# Nanobody mutations against mannose-6-phosphate isomerase

Target, mannose-6-phosphate isomerase from Pseudomonadota: MPDTANAPPTTAVHPVDLAHKLTQFTDHWAPRTVAEFNGHDIMVAKIQGEYQWHRHPDTDDFFLVLKGTVEIDLPGGAMVTLHAGQLFVVPKGVEHRPRASAEAHILLIESTGTPNSGDAATAAPRRVL

Starting nanobody, numbered sequentially along the chain: EVQLVESGGGVVQPGRSLRLSCAASGFTDNNYISHWVRQAPGKGLEWIGNISFSGYTNYNPSLKSLVTISRDDSTNTLYLQMNSLRAEDTAIYYCAREESHRSFRPEFAYWGKGTLVTVSS

Structure prediction before any mutation:
Amino acid sequence: MPDTANAPPTTAVHPVDLAHKLTQFTDHWAPRTVAEFNGHDIMVAKIQGEYQWHRHPDTDDFFLVLKGTVEIDLPGGAMVTLHAGQLFVVPKGVEHRPRASAEAHILLIESTGTPNSGDAATAAPRRVL
Amino acid sequence: EVQLVESGGGVVQPGRSLRLSCAASGFTDNNYISHWVRQAPGKGLEWIGNISFSGYTNYNPSLKSLVTISRDDSTNTLYLQMNSLRAEDTAIYYCAREESHRSFRPEFAYWGKGTLVTVSS
Repeated sequence: MPDTANAPPTTAVHPVDLAHKLTQFTDHWAPRTVAEFNGHDIMVAKIQGEYQWHRHPDTDDFFLVLKGTVEIDLPGGAMVTLHAGQLFVVPKGVEHRPRASAEAHILLIESTGTPNSGDAATAAPRRVL
Repeated sequence: EVQLVESGGGVVQPGRSLRLSCAASGFTDNNYISHWVRQAPGKGLEWIGNISFSGYTNYNPSLKSLVTISRDDSTNTLYLQMNSLRAEDTAIYYCAREESHRSFRPEFAYWGKGTLVTVSS
């Protein structure tokens, strides 16, 4: 009788289906981690309306549009429009404001474990799907 | 030690104007968005507005015509100008600083103790 401690290893893996993950929540401006890559979180979010002007002093800000249209306001009156399948990287230290007139779906990439406040006691929790 | 200290509260008559101040000290960098928030008696917190690092302002749409947020970087002081005050503007007014190192997950990391504004005839 075969020894169950030596069962063949499973090699089956399943890809992350971003459209399916996006069906699992409805709130806006609340990213969900769907994968990890080299110490980074790959996240999805739903956005609608205008976010606030903000900047990230130490990290670039990655935006990929999965569905809909996103506009990113930049300094000096500049602006970038992103359609589905397009990406843009806002360099560190550059102030920007993302917005979408209708609900848009985006993919973000950020370092895992970096707190959003710089104080671990007040950092927002990581949400994993 | 970081501190935010509000001042300028008090009793004012309806229809008058008032300017609140928030002095900041002890911060080692300037990567903050500065906010004004108020709490009326028995109510939850109501966001008034903010001013970004570069000076862009955003306001609660219901208050936009009544308030102006500004700051003086040389004194590290945030201001809230309120006009045409009404009894419903009676509240404790707080300044707060938001750190945002990650997309769309702002937290108000630092709060002042508040200053009371009473609008009464």

All structures and binding effects were computed, not measured.

1. What Ser54→Arg and Phe104→Arg produced was weaker predicted binding than the starting design, the initial baseline. Phe104, in CDR3, had sat in a largely hydrophobic pocket formed by target Trp29, Pro31, Ile47, Tyr51, Pro98, Ile106 and Leu108. Ser54, in CDR2, had hydrogen-bonded to target Glu95. The candidate could not be placed reliably, but burying a charge in that pocket was a likely cost.

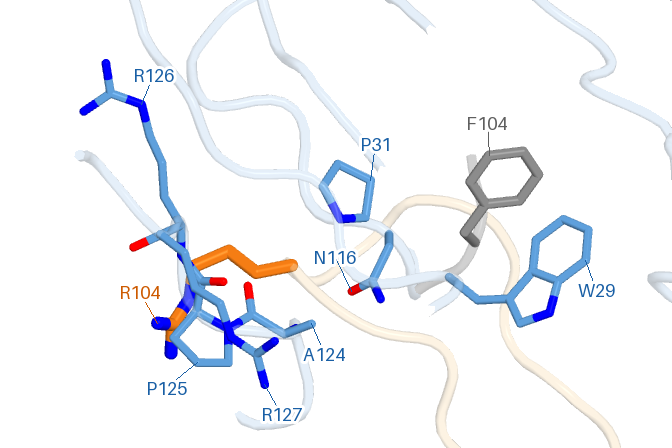
Phe104→Arg laid onto the baseline pose, with the old side chain gray, the new one orange and target residues, including Trp29 and Pro31, blue. Throughout, dashed lines are the polar contacts of just the one model drawn; the discussion ignores those that don't recur across predictions.

2. For the Asn31→Met and Ser100→Leu candidate, the predicted verdict was an impaired binder. Asn31, in CDR1, had hydrogen-bonded to target Arg55 and rested against Pro57, while the backbone of Ser100, in CDR3, had bonded to target His56. The new complex was uncertain. Methionine lacks asparagine's polar amide, and leucine may have crowded the loop.

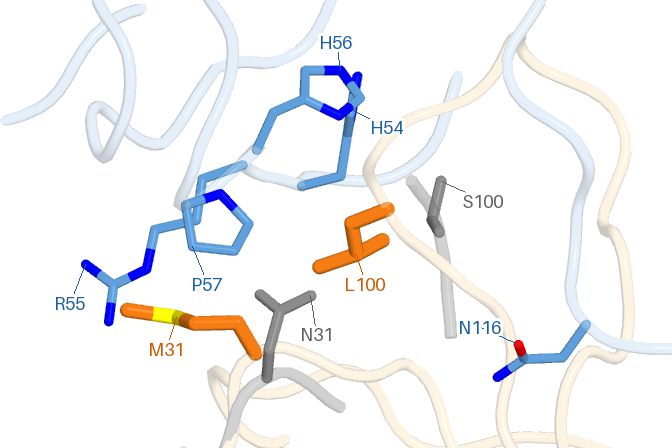
Ser100→Leu and Asn31→Met beside target Arg55, His56 and Pro57.

3. Ser52→Gly with Phe104→Tyr was worth a look because it impaired predicted binding. Ser52, in CDR2, had touched target Trp53 and hydrogen-bonded to Glu95. Glycine removed its hydroxyl, while tyrosine added one at the position that filled the hydrophobic pocket. Either could have hurt, and no dependable structure emerged to separate them.

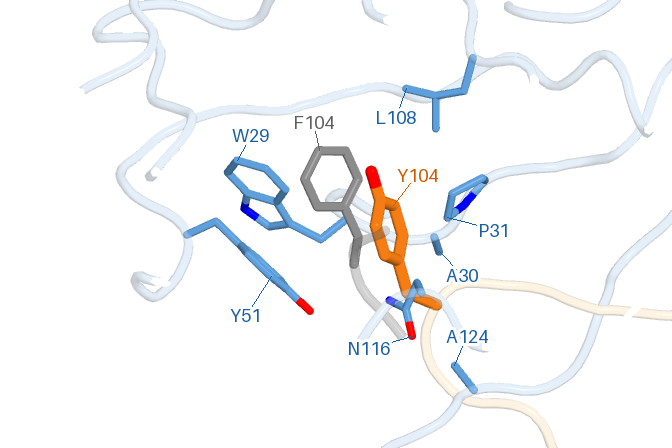
Phe104→Tyr with target Trp29, Pro31, Tyr51 and Leu108.

4. When introduced together, Asn31→Tyr and Phe53→Trp weakened predicted binding. Both original residues had contacted target Arg55, Asn31 through a hydrogen bond and Phe53, in CDR2, through packing. Larger rings may have crowded that arginine, although the candidate's position on the target was unresolved.

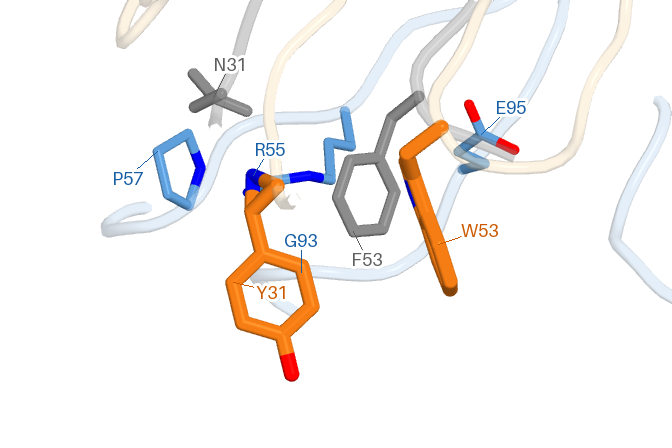
Phe53→Trp and Asn31→Tyr near target Arg55, Pro57 and Glu95.

5. The predicted outcome for Asn58→Ser and Glu99→Arg, relative to the baseline, was a gain. In CDR2, Ser58 settled against target Gln52, which asparagine had only grazed. In CDR3, Arg99 kept little of glutamate's contact with target Ser117. Binder Arg105 gained packing with target Met43, while binder His101 left target Pro57. A positive charge may have suited the loop bearing target Asp119, but no salt bridge appeared there. This candidate became the baseline.

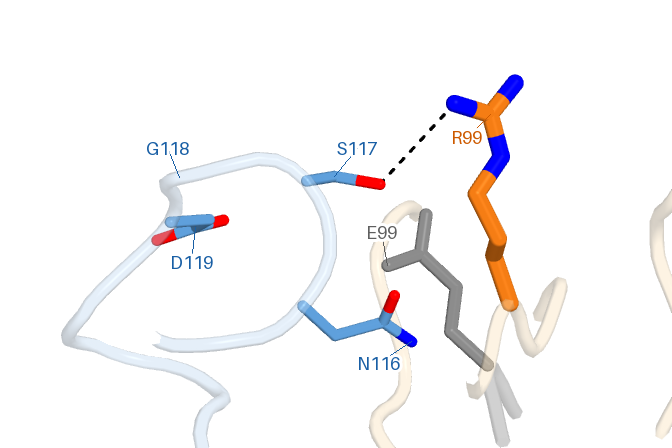
Glu99→Arg beside target Asn116, Ser117, Gly118 and Asp119.

6. What Ser100→Thr and Phe104→Pro produced was far weaker predicted binding. Proline could hardly fill the target pocket as the phenyl ring had, and it restricts the backbone. Threonine added a branch where CDR3 had bonded to target His56. With no trustworthy model of the complex, an emptied pocket and a distorted loop remained inferences.

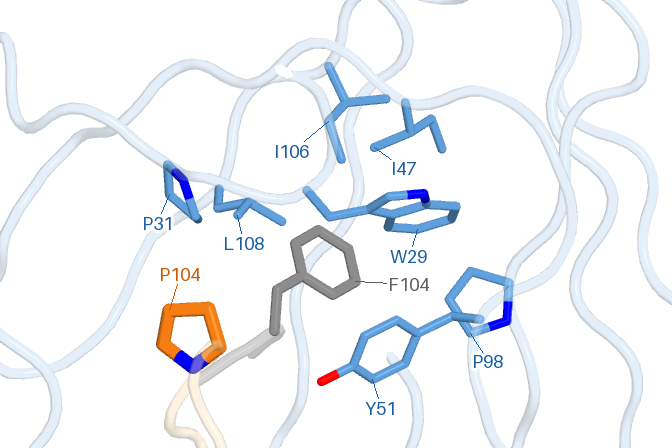
Phe104→Pro laid onto the baseline pose among target Trp29, Ile47, Tyr51 and Leu108.

7. For Asn31→Asp and His101→Phe, the predicted verdict was a roughly equivalent binder. Asp31 formed a salt bridge with target Arg55, replacing a hydrogen bond there and the contact with Pro57. In CDR3, Phe101 gave up histidine's bond to target Asn116 and lay against Pro57 and Ser117. Binder Arg102 gained salt bridges to target Asp41 and Glu110, but the packing gained in candidate 5 disappeared. The changes apparently offset one another, and the baseline stayed.

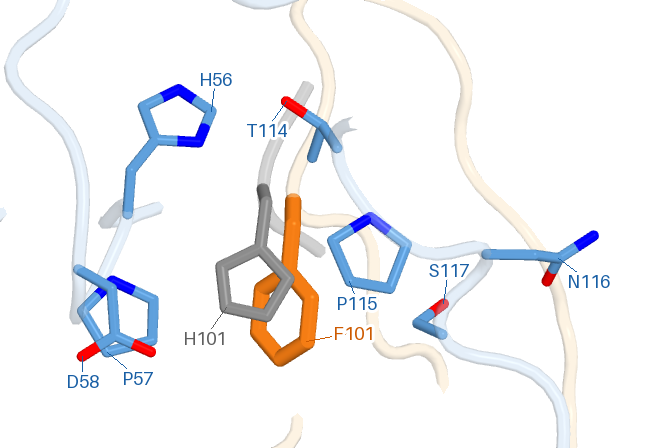
His101→Phe near target His56, Pro57, Asn116 and Ser117.

8. Phe104→Gly with Arg105→Asn was notable because it greatly impaired predicted binding. Glycine left no side chain for the pocket. Its neighbor Arg105 had touched target Met43 and Ala124 and paired with the charge of Glu110, which short, neutral asparagine could not do. Both losses probably mattered, though no clear binding mode was found.

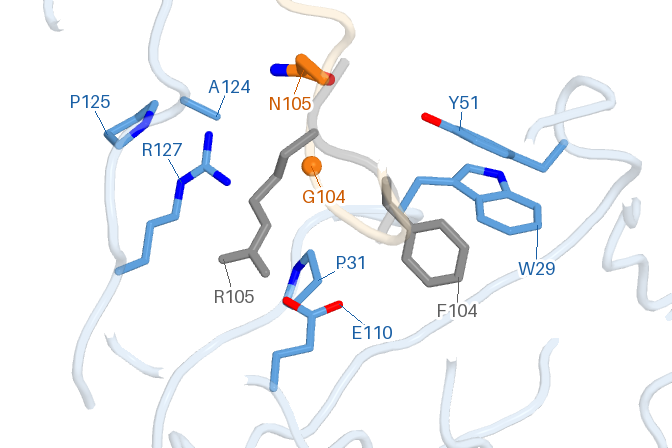
Phe104→Gly and Arg105→Asn laid onto the baseline pose near target Trp29, Tyr51 and Glu110.

9. When introduced into the baseline, Phe53→Tyr and Arg99→Gln had little effect on predicted binding. Tyr53 preserved the packing with target Arg55 and the backbone bond to Glu95, so its hydroxyl seemed to add little. Gln99 hydrogen-bonded to the backbone of target Gly118, and other CDR3 polar contacts formed, but binder Ser58 and Arg105 lost packing with target Gln52 and Met43. Neither mutation was kept.

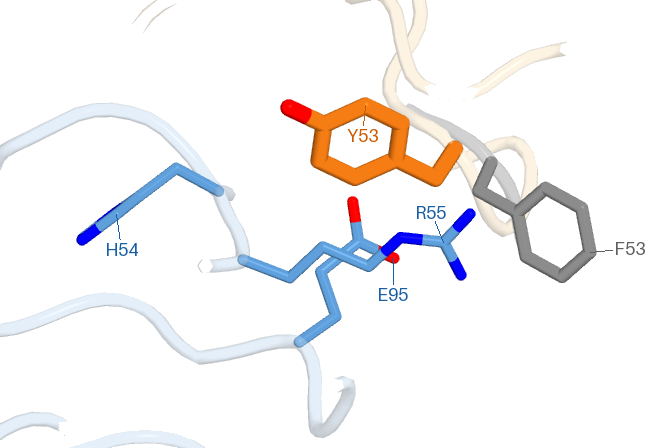
Phe53→Tyr beside target His54, Arg55 and Glu95.

10. The predicted outcome for Phe104→Ser and Glu107→Leu was a large loss against the baseline. Small, polar serine was presumably a poor match for the pocket. Glu107, in CDR3, had hydrogen-bonded to the backbone of target Asn116 and Ala124, which a leucine side chain cannot do. The new contacts could not be established.

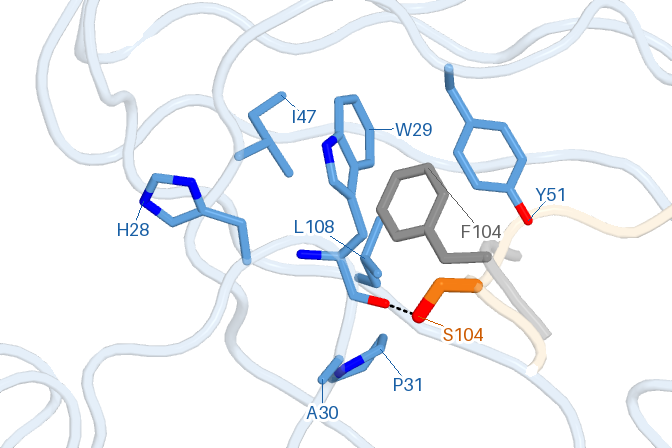
Phe104→Ser with target Trp29, Pro31, Ile47 and Tyr51.

11. What Ser52→Arg and Ser54→Ala produced was much weaker predicted binding. Both serines had hydrogen-bonded to target Glu95, and both hydroxyls were now gone. Arginine can pair with glutamate, but it may have been too long for a gap that serine spanned. The modelled complex was too uncertain to confirm this.

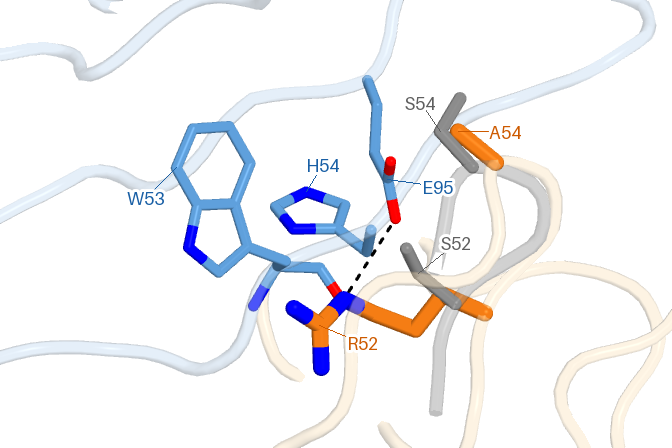
Ser52→Arg and Ser54→Ala near target Trp53, His54 and Glu95.

12. For Ile33→Ser and Phe53→Pro, the predicted verdict was a greatly improved binder. In CDR1, Ser33 lost most of isoleucine's contact with target His54. Pro53 still leaned on target Arg55 but, lacking a backbone NH, no longer bonded to Glu95. Binder Asn31 and Asn50 gained hydrogen bonds to target Arg55 and Trp53, respectively, and binder Tyr32 met target Pro57, although some CDR3 contacts were lost. Smaller side chains and a stiffer CDR2 may have seated the loops better, but the contacts did not fully explain so large a gain. Both mutations entered the baseline.

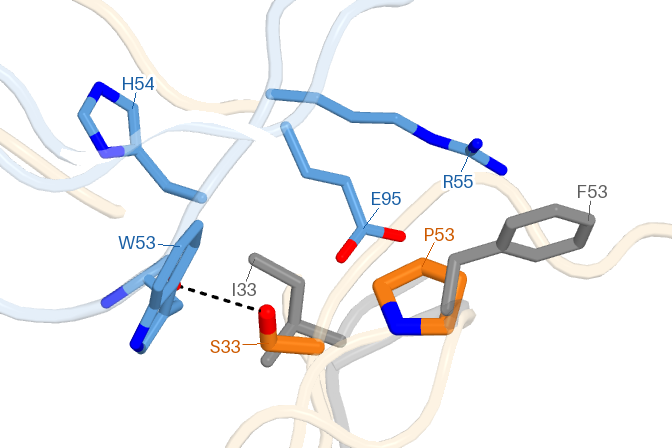
Phe53→Pro and Ile33→Ser beside target Trp53, His54, Arg55 and Glu95.

13. Ser33→Phe with Thr57→Phe merited attention because it improved predicted binding. Where serine had scarcely reached the target, Phe33 lay against its Trp53, His54, Arg55 and Glu95. Binder position 57, in CDR2, only brushed target Trp53 before and after. CDR1 lost some contacts elsewhere while CDR3 gained others. The broad ring at 33 was the likelier contributor, though it was not tested alone. Both mutations were carried forward.

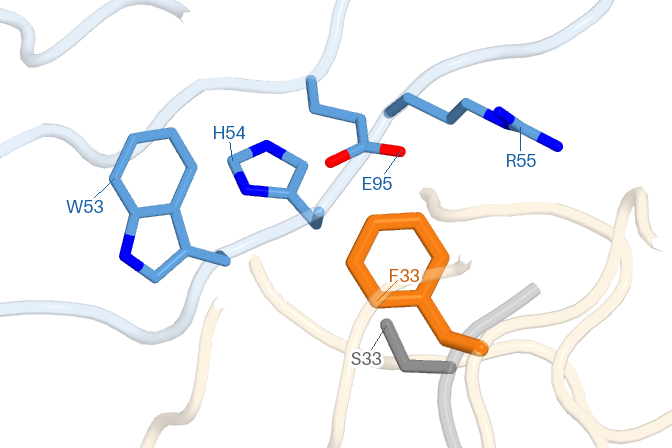
Ser33→Phe with target Trp53, His54, Arg55 and Glu95.

14. When introduced together, Ser54→Tyr and Ser103→Arg sharply reduced predicted binding. Tyr54 kept the backbone bond to target Glu95 but lost the side-chain one. In CDR3, Ser103 had touched target Pro31 and hydrogen-bonded to Glu110. Arg103 reached further, forming salt bridges with target Asp41 and Glu110, but also approached the positive charge of target Arg126. Repulsion, crowding or the lost serine bonds may have outweighed the added contacts.

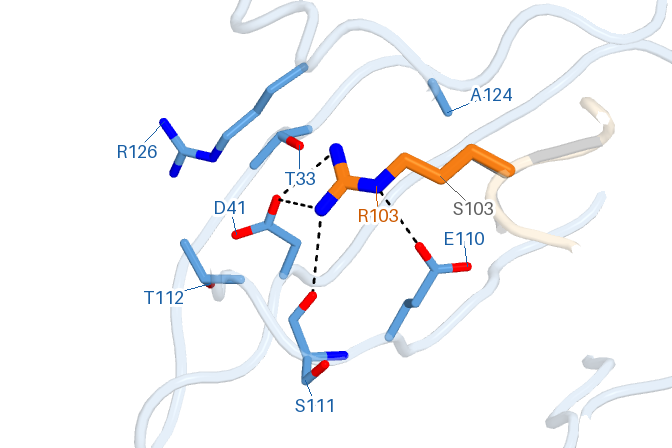
Ser103→Arg among target Asp41, Glu110, Ser111 and Arg126.

15. The predicted outcome for Phe33→Tyr and His101→Ile, compared with the baseline, was a large loss. His101 had by now hydrogen-bonded to target Tyr51 and nestled against Gln52 and His54. Isoleucine offered neither its flat ring nor its polar nitrogens, and tyrosine's hydroxyl may not have fitted where Phe33 packed. No reliable arrangement was obtained to check either idea.

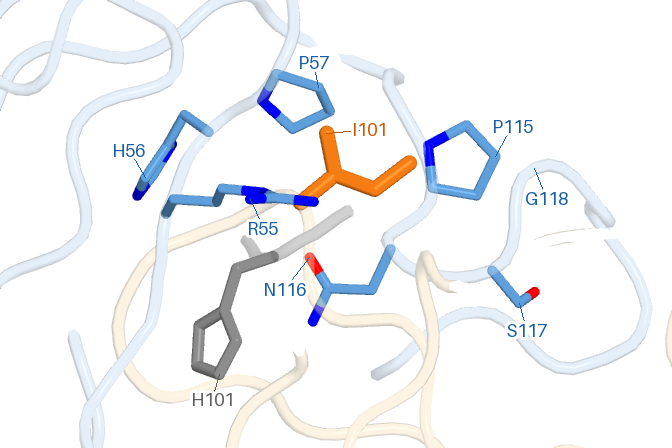
His101→Ile near target His56, Pro57 and Asn116.

16. What Pro53→Lys and Arg105→Ile produced was far weaker predicted binding. Pro53 had only skimmed target Arg55 and Glu95, and lysine found no lasting partner. Ile105 kept contact with target Ala124 but lost the backbone bond to Tyr51. The backbone bond from binder Ser54 to target Glu95 also disappeared, so proline may have mattered for the shape of CDR2.

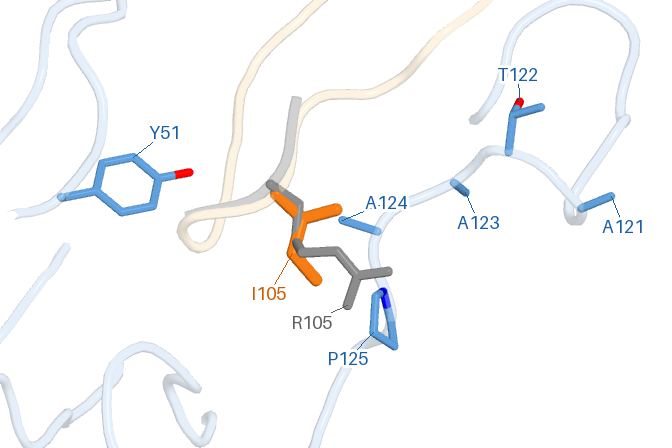
Arg105→Ile beside target Tyr51, Thr122 and Ala124.

17. For Ser58→Ile and Ser103→Trp, the predicted verdict was a severely impaired binder. Ser58 had rested against target Gln52 and hydrogen-bonded to the backbone of Trp53, while Ser103 had bonded to target Glu110. Both replacements exchanged a hydroxyl for hydrophobic bulk, which these sites probably accommodated poorly. The candidate's placement remained doubtful.

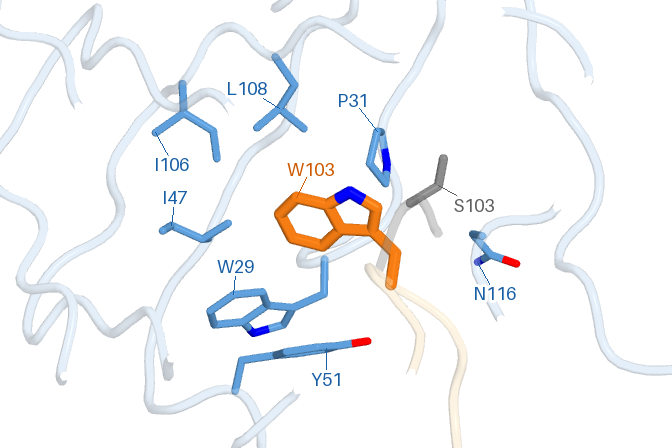
Ser103→Trp with target Trp29, Pro31, Tyr51 and Leu108.

18. Phe33→Ile with Ser103→Thr was of interest because it greatly weakened predicted binding. Ile33 retained only target His54 from the patch the ring had covered. Thr103 gained a hydrogen bond to target Asp61 and packing with Phe63 and Leu108, but lost the side-chain bond to Glu110. Binder His101 also lost its bond to target Tyr51. The new contacts apparently failed to compensate.

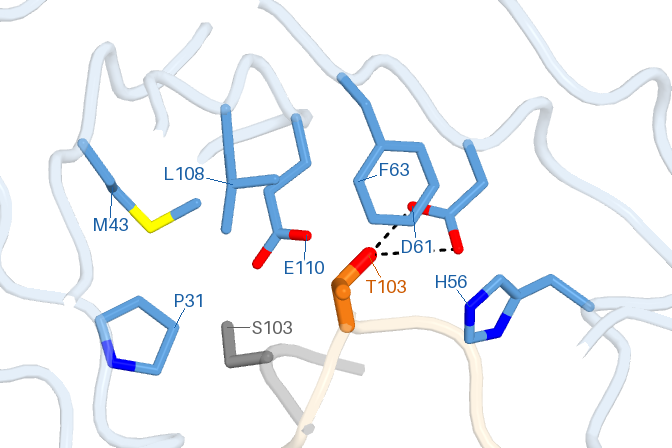
Ser103→Thr among target Asp61, Phe63, Leu108 and Glu110.

The best design was candidate 13, which carried Ile33→Phe, Phe53→Pro, Thr57→Phe, Asn58→Ser and Glu99→Arg relative to the start. It was predicted to bind far better than the starting nanobody, with a confidently modelled interface.

Final sequence: EVQLVESGGGVVQPGRSLRLSCAASGFTDNNYFSHWVRQAPGKGLEWIGNISPSGYFSYNPSLKSLVTISRDDSTNTLYLQMNSLRAEDTAIYYCARERSHRSFRPEFAYWGKGTLVTVSS

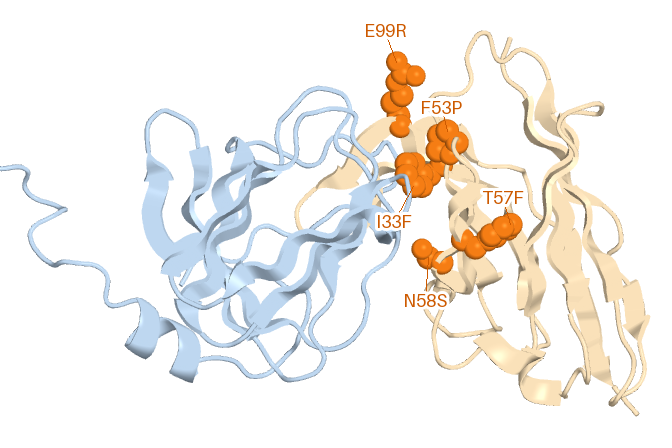
The final complex, with the target pale blue, the binder pale orange and the side chains that differ from the start as orange spheres.

In CDR3, the predictions favored phenylalanine at 104, filling the pocket lined by target Trp29, Pro31, Ile47, Tyr51, Ile106 and Leu108. Every candidate that replaced it fared worse, even with tyrosine. Around it they favored a small serine at 103 for target Glu110, and His101 and Arg105, which both bonded to target Tyr51 in the final model.

In CDR1 and CDR2, they favored a phenyl ring at 33 across target Trp53, His54 and Arg55, proline at binder position 53, serine hydroxyls at 52 and 54 for target Glu95, and serine at 58 beside target Gln52. They argued against enlarging or removing those serines, and against assuming that extra salt bridges improve a design. Because every candidate carried two mutations, these preferences were inferred from pairs and their contacts.